# Editing a minibinder against the regulator Xre

The target is the HTH-type transcriptional regulator Xre, from Bacillaceae.

Target sequence: MSILAKRMRHIREIKGHSQTKVAHALGISNVQLSRYESSERKPDPDFIKNIADFYEVSTDYLLGIIDTYTHQHSDEIDKVLNDPELGLWFKDIKDSAPERQEELRQFWEFIKMKEKNRKPEDKQK

Starting binder sequence: MSLSDVLDELLFLRATLRNIRRAEASPDADSPETQRQIAQKRSAAASQTERVFRMIREFLRENS

Here is the predicted structure of the unmutated complex.
Amino acid sequence: MSILAKRMRHIREIKGHSQTKVAHALGISNVQLSRYESSERKPDPDFIKNIADFYEVSTDYLLGIIDTYTHQHSDEIDKVLNDPELGLWFKDIKDSAPERQEELRQFWEFIKMKEKNRKPEDKQK
Amino acid sequence: MSLSDVLDELLFLRATLRNIRRAEASPDADSPETQRQIAQKRSAAASQTERVFRMIREFLRENS
Repeated sequence: MSILAKRMRHIREIKGHSQTKVAHALGISNVQLSRYESSERKPDPDFIKNIADFYEVSTDYLLGIIDTYTHQHSDEIDKVLNDPELGLWFKDIKDSAPERQEELRQFWEFIKMKEKNRKPEDKQK
Repeated sequence: MSLSDVLDELLFLRATLRNIRRAEASPDADSPETQRQIAQKRSAAASQTERVFRMIREFLRENS
């Protein structure tokens, strides 16, 4: 089994995601993802970049060039709050679904409050 | 329903949205095959959006 296939499966399992969920997110079939994770088929280089981007690891990690990746749960709030793609998606929701707009607004305020309160103890000056 | 679960789902949605943008910006965007792939990715994004709101609703209920 190739390093790429092994690391794709490992990262998916660490993040606790099913093949179905990940395949759907990547825009491929469950069968295609299964073949990638078993080394029955190799994804092309452009799709490897999409996989790395999706899992938020480097292509160097996926390809076995380095042995470590960084997974930081605390960075997820910053990524969600400041992501331009999610900003555009949020704008589309505001225009189409008022009840969903309110749910999203409440969630966004909640995570903004959590992120605002995260830092003060790091540096007292 | 944990905050991390909701954030992970939002980041999955982000990945799908980025893939749609890349496909739409590609030189092959007008081909029938690329348009079929874009439609498949948009369907994935719609399903992910539905799941996100279900998860947010559960999260808010538990943390209100």

Every structure and binding outcome here is a computer prediction, not a measurement.

## The binder's helices along target V80, W89 and F107

The first mutant is Q40G/F53Q, on the binder's second helix. Q40 has no stable partner, while F53 rests against target W89, I93, R100, E103 and L104. Introduce the pair and predicted binding hardly shifts, so the starting design remains the current lead. G40 grazes target H24, Q53 only brushes target I93, R100 and L104, and binder E50 loses its salt bridge to target R100. New contacts, including a hydrogen bond from binder K41 to the backbone of target L26, may compensate.

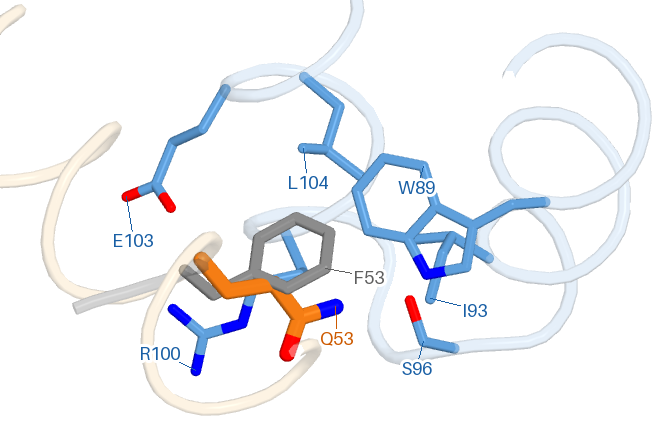
F53Q, with the old side chain in gray, the new one in orange, and target residues including W89, I93, R100 and L104 in blue. In every panel, a dashed line is a polar contact in that particular model; the text goes by what most predictions agree on, which may be fewer bonds.

A15D places an acid on the first helix, where alanine touches target F54. The predicted verdict is an improved binder, which becomes the current lead. D15 finds no lasting partner, but binder L10 and L13 now meet target F90, and the packing around target W89 rearranges. The benefit may be indirect, since the aspartate's own contacts do not explain it.

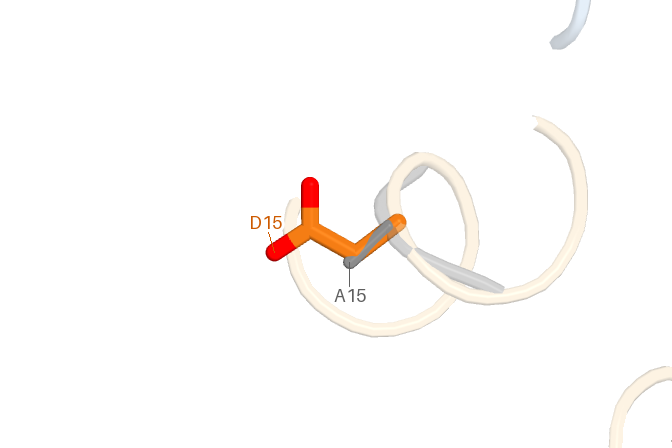
A15D, with the old binder laid onto the new pose and no target residue near enough to draw.

L11Y/R21A changes a leucine lying against target E76, K79 and V80, and an arginine paired with target E85. This mutant looks like a far worse binder than the current lead in the prediction. Y11 hydrogen-bonds to the backbone of target E76, A21 cannot keep the salt bridge, and the binder shifts, drawing its L10 away from target F90, F107 and W108. That lost hydrophobic packing could be the cost, though either edit might cause it.

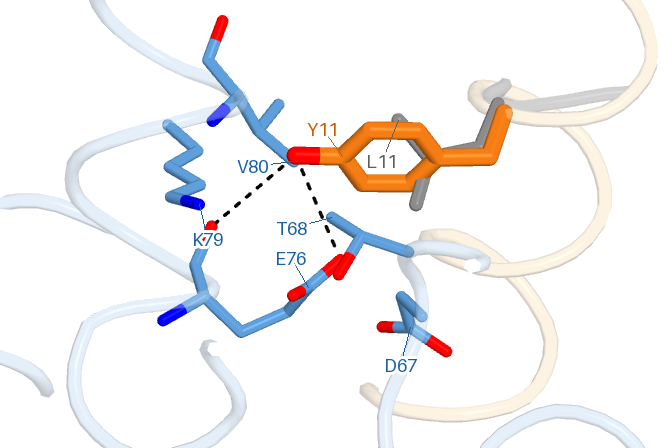
L11Y beside target E76, K79 and V80, with the old binder laid onto the new pose.

In L7W/E50D/V52A, the original L7 meets target H73, E76, I77 and V80, E50 pairs with target R100, and V52 skims target F90. Make these edits and what you get is a steep decline in predicted binding, with no reliable placement of the binder. Tryptophan may crowd its site and the shorter acid may reach the arginine poorly, but the effects cannot be separated.

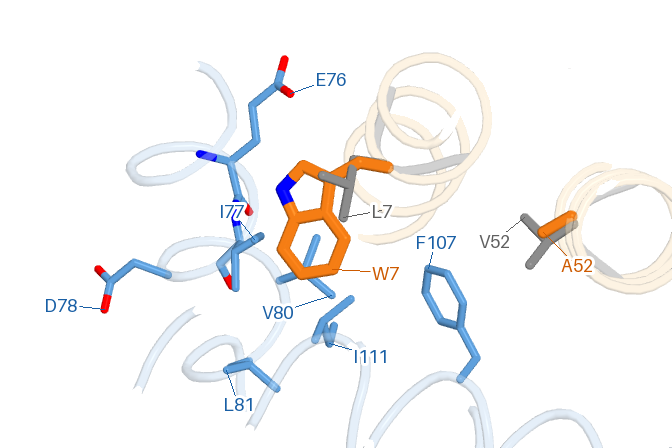
L7W and V52A laid onto the earlier pose, with target residues including E76, I77, V80 and F107.

F53M replaces a ring that now lies against target F90, I93, R100 and L104. The computed verdict is a better binder, and M53 joins D15 in the current lead. The pose shifts: M53 sits against target W89, R100 and L104, binder L10 gains target L86 and W89, and binder T49 also settles on W89. A flexible hydrophobic chain plausibly lets both helices fit around this tryptophan better than a rigid ring does.

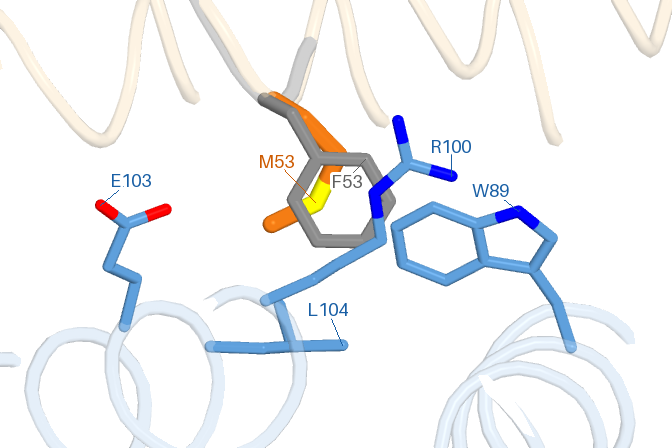
F53M among target W89, R100, E103 and L104, with the old binder laid onto the new pose.

L3A/V6I/I56K alters three residues that share target F107, with L3 also reaching target H73, F110 and K114. The mutant is predicted to bind much less well than the current lead, and no trustworthy pose emerges. Shortening one hydrophobic side chain and giving another a charge probably weakens the cover over this aromatic patch, although no single edit can be blamed.

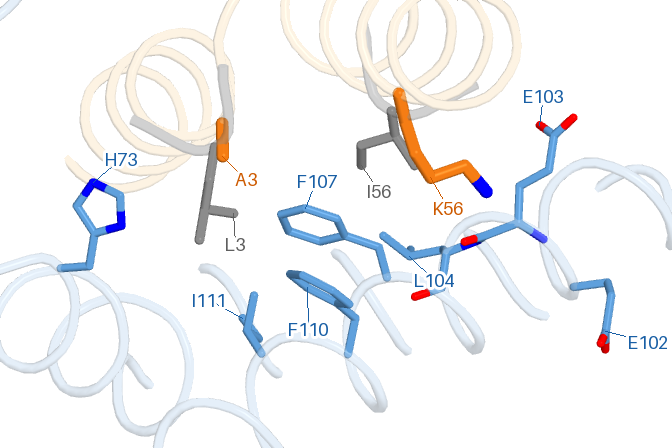
L3A and I56K laid onto the earlier pose, near target H73, E103, F107 and F110.

## Around target R100, W89 and F110

E50M/V52A edits the glutamate paired with target R100 and the valine now resting on target W89. Introduce both and predicted binding declines. Neither new residue holds a contact with the target, and binder L10 loses target L86. Losing the charge pair, thinning the packing on the tryptophan, or both could account for the result.

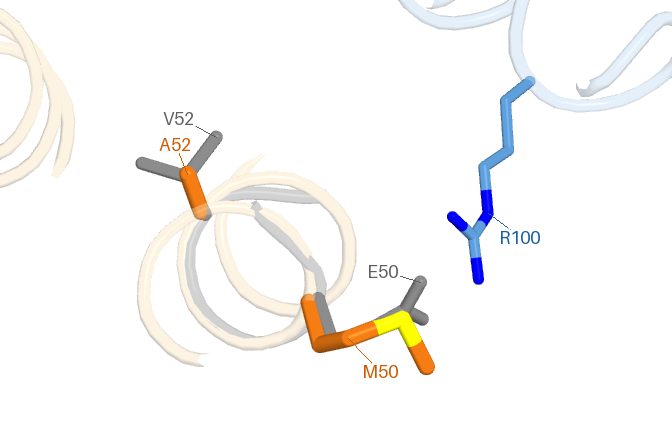
E50M and V52A with target R100, the old binder laid onto the new pose.

M53Y puts an aromatic ring where methionine touches target W89, R100 and L104. The predicted verdict is an impaired binder, so methionine stays. Y53 keeps the same neighbors, and binder R14 even gains a salt bridge to target D83, so the contacts alone do not explain the decline. Together with F53M, it suggests that this site prefers a pliable side chain to a ring.

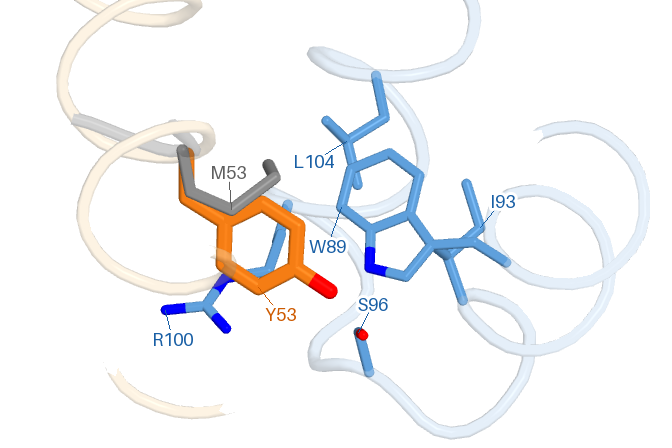
M53Y among target W89, I93, R100 and L104, with the old binder laid onto the new pose.

L3D/E50F replaces the leucine against target H73, F107, F110 and K114, along with the partner of target R100. As modelled, this mutant looks far weaker than the current lead. D3 keeps target F110 and forms a salt bridge with target K114, while F50 has no steady partner. The binder shifts, and both its position 3 and its L10 lose target F107. The new charge pair appears to be poor payment for the packing and salt bridge given up.

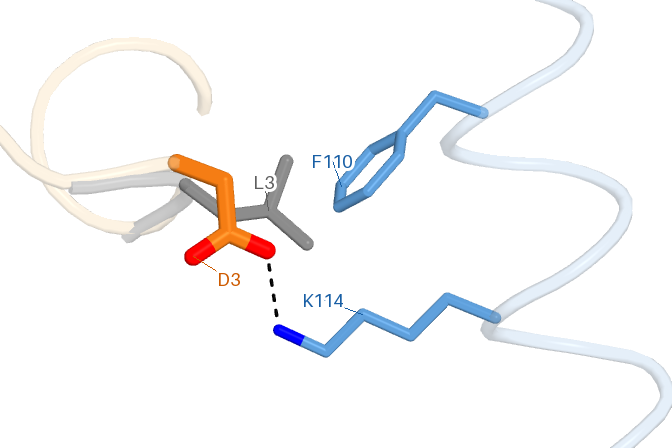
L3D beside target F110 and K114, with the old binder laid onto the new pose.

## The first helix against target D83 to W89

L17Y enlarges a residue lying against target E85 and W89. Introduce it and what you get is a decline in expected binding. Y17 touches the same pair, and binder R14 gains a salt bridge to target D83, so no lost contact accounts for the result. The ring may simply be too bulky to sit comfortably here.

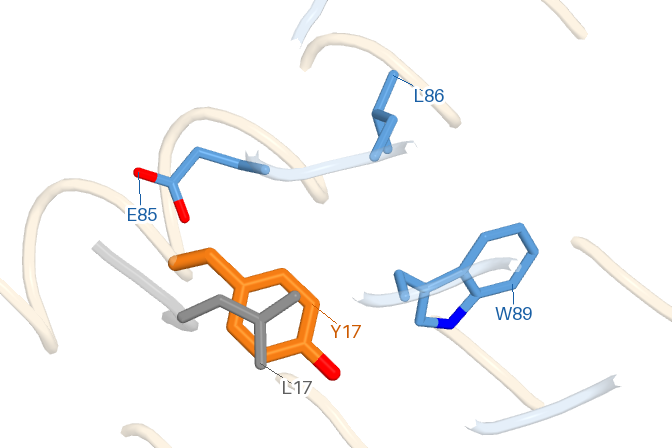
L17Y beside target E85, L86 and W89.

In L10I/R14K/E50Q, the original L10 nestles among target V80, L86, W89, F107 and W108, R14 lies along target D83 and L86, and E50 pairs with target R100. The computed verdict is a severely impaired binder with no dependable pose. Each edit seems conservative, but isoleucine branches nearer the backbone, lysine offers fewer hydrogen bonds, and glutamine lacks the charge. Any of these differences could contribute.

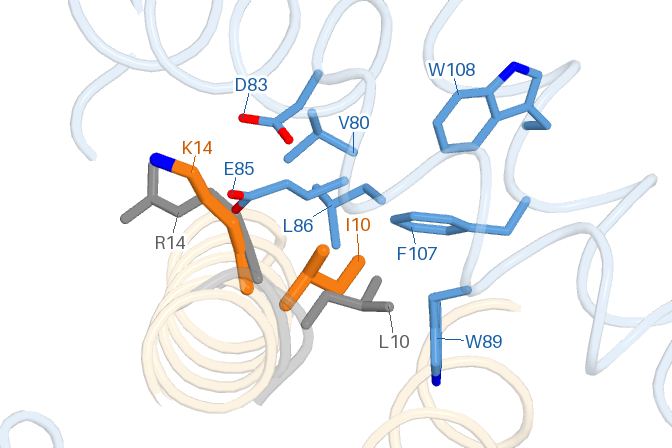
L10I and R14K with target V80, D83, L86, W89, F107 and W108.

L10W changes only the leucine within that hydrophobic cluster of target V80, L86, W89, F107 and W108. The mutant looks like a far worse binder than the current lead in the prediction, and its placement is uncertain. Here the effect belongs to one position. Tryptophan is probably too large for the space, since being hydrophobic is of little use without the shape to fit.

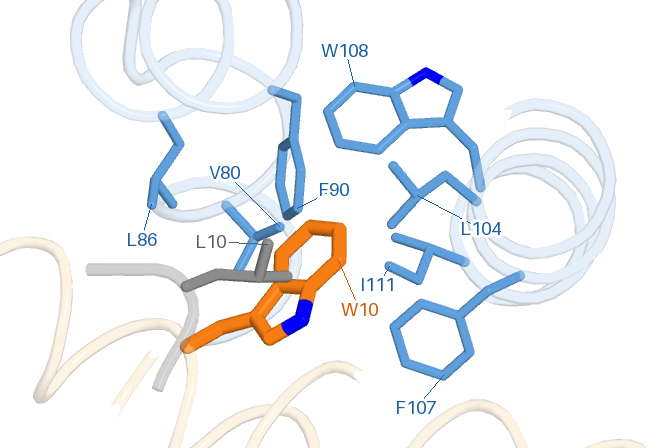
L10W among target residues including V80, L86, F90, F107 and W108.

R18E reverses the charge of an arginine that forms a salt bridge with target D83 and leans on target E85. Make the reversal and predicted binding falls. E18 only grazes target E85, and although binder R14 takes over the bridge to D83, that is not enough. An acid facing this acidic stretch is likely to be repelled.

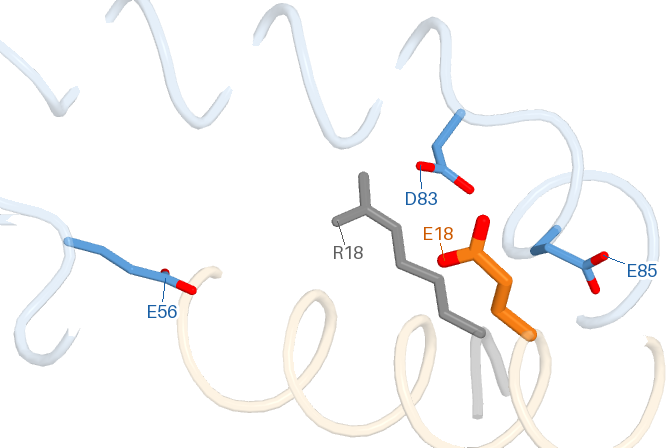
R18E near target E56, D83 and E85.

## The patch at target A25 to G27, and the length of the first helix

D15A/K41M/R51E changes three charged residues, none of which has a stable target contact. The predicted verdict is an improved binder, and all three edits enter the current lead alongside M53. A15 regains target F54, M41 lies across target A25, L26 and G27, and E51 has no regular partner. Binder F12 also gains target H17 and V22, and binder E9 pairs with target K21. Broader packing on this side may explain the gain, but no edit is isolated, and alanine at 15 previously did worse than aspartate.

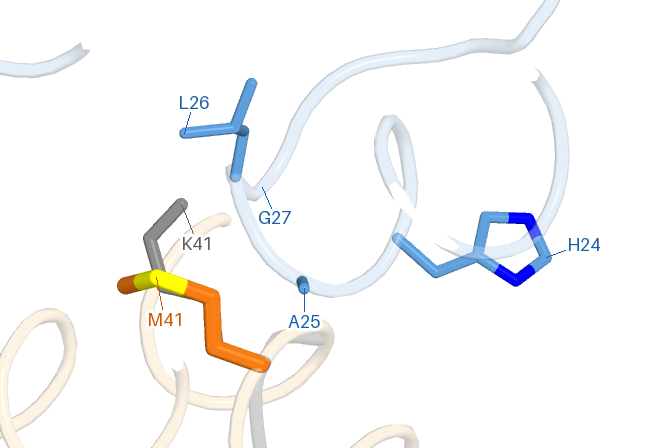
K41M beside target H24, A25, L26 and G27, with the old binder laid onto the new pose.

L17A trims the leucine touching target E85 and W89. In the prediction it looks neither better nor worse than the current lead, which keeps L17. A17 only brushes target E85, while binder E51 gains a salt bridge to target K21. Either the leucine contributes little or the new bridge offsets its loss. The position seems to tolerate shrinking better than it does a tyrosine.

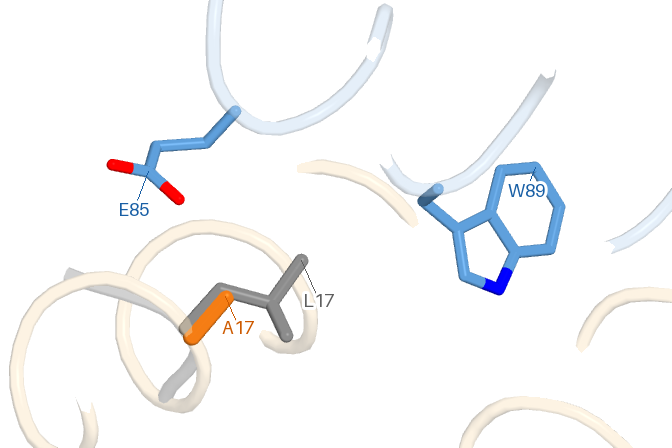
L17A beside target E85 and W89.

L3K/E9N/R22P spans the first helix: L3 meets target F107, F110 and K114, E9 pairs with target K21, and R22 hydrogen-bonds to target N50. Introduce these edits and computed binding declines. K3 still lies along target F107 and F110 and adds I111, but N9 scarcely reaches target K21 and P22 has no lasting contact. The lost polar links may matter, as may proline's tendency to disturb a helix.

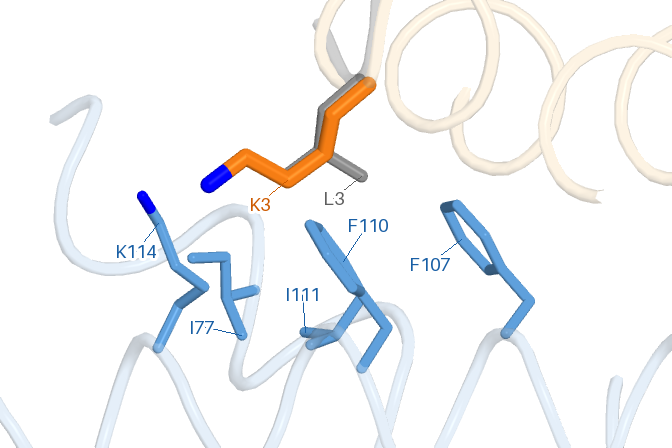
L3K with target I77, F107, F110, I111 and K114.

M41L exchanges the methionine spanning target A25, L26 and G27 for a branched residue of similar size. The predicted verdict is a weaker binder, so M41 stays. L41 keeps target A25 and G27 but loses L26, suggesting that methionine's longer, unbranched chain reaches a surface that leucine misses.

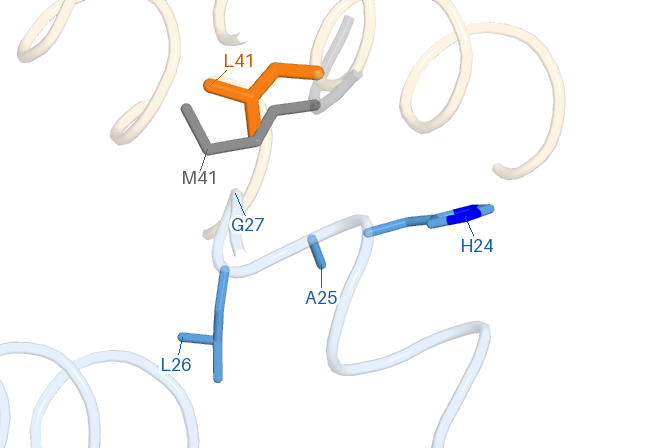
M41L beside target H24, A25, L26 and G27.

L10H/Q37H edits the leucine enclosed by target V80, L86, W89, F107 and W108, and a glutamine touching target G27. This mutant is expected to bind far worse than the current lead, and it cannot be placed with confidence. Burying a polar ring at position 10 is the likelier cause, given the other substitutions there, though Q37H may contribute.

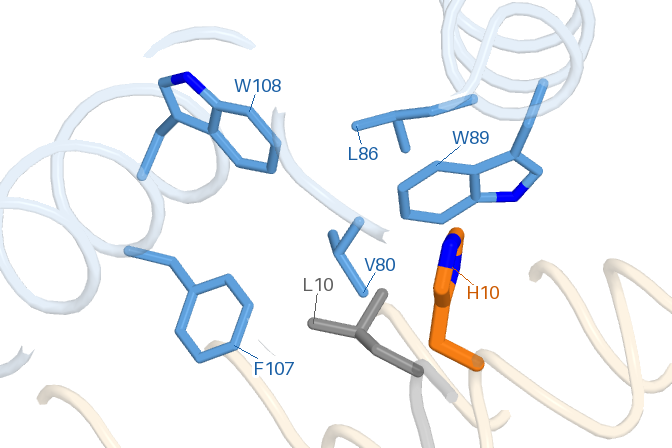
L10H among target V80, L86, W89, F107 and W108.

A15F/L17I changes the alanine on target F54 and the leucine on target E85 and W89. Introduce the pair and what you get is an improvement in predicted binding, and a new current lead. F15 reaches target A25 and L26 as well as F54, while I17 keeps the leucine's partners. Binder N19 gains a hydrogen bond to target N50, although binder R14 and R21 lose salt bridges to target E56 and E85, respectively. The ring plausibly fills hydrophobic space beside binder M41, but its share cannot be separated from that of L17I.

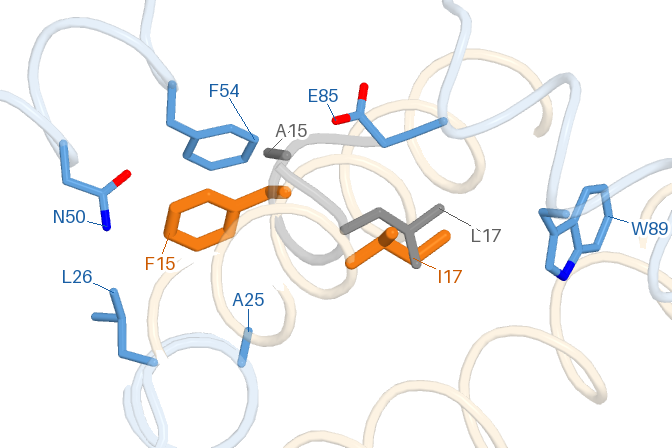
A15F and L17I with target A25, L26, N50, F54, E85 and W89.

## The whole interface

That mutant is the best design overall and is predicted to bind far better than the starting binder. It carries A15F/L17I/K41M/R51E/F53M.

Final binder sequence: MSLSDVLDELLFLRFTIRNIRRAEASPDADSPETQRQIAQMRSAAASQTEEVMRMIREFLRENS

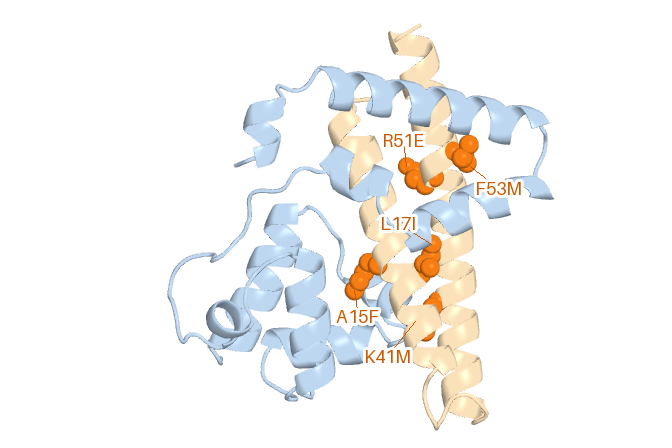
The final complex, with the target in pale blue, the binder in pale orange, and side chains that differ from the start as orange spheres.

The predictions favor a closely fitted hydrophobic center. Binder position 10 does best as leucine among target V80, L86, W89, F107 and W108, and position 53 prefers methionine to phenylalanine or tyrosine beside target W89 and R100. Binder L3, V6 and I56 cover target F107, while binder L7 and L11 cover target V80. These look worth keeping, though they were edited only in combinations.

At the patch around target A25, L26 and F54, the predictions favor methionine over leucine at binder position 41, and phenylalanine at 15 when paired with I17. Position 15 need not be hydrophobic in every setting, since aspartate helped in an earlier design. Among the charges, they favor binder R18 facing target D83 and, less certainly, binder E9 and E50 facing target K21 and R100.

They argue against a bulky or polar ring at binder position 10, tyrosine at 17 or 53, an acid at 18, and giving up hydrophobic cover on target F107 for a new salt bridge.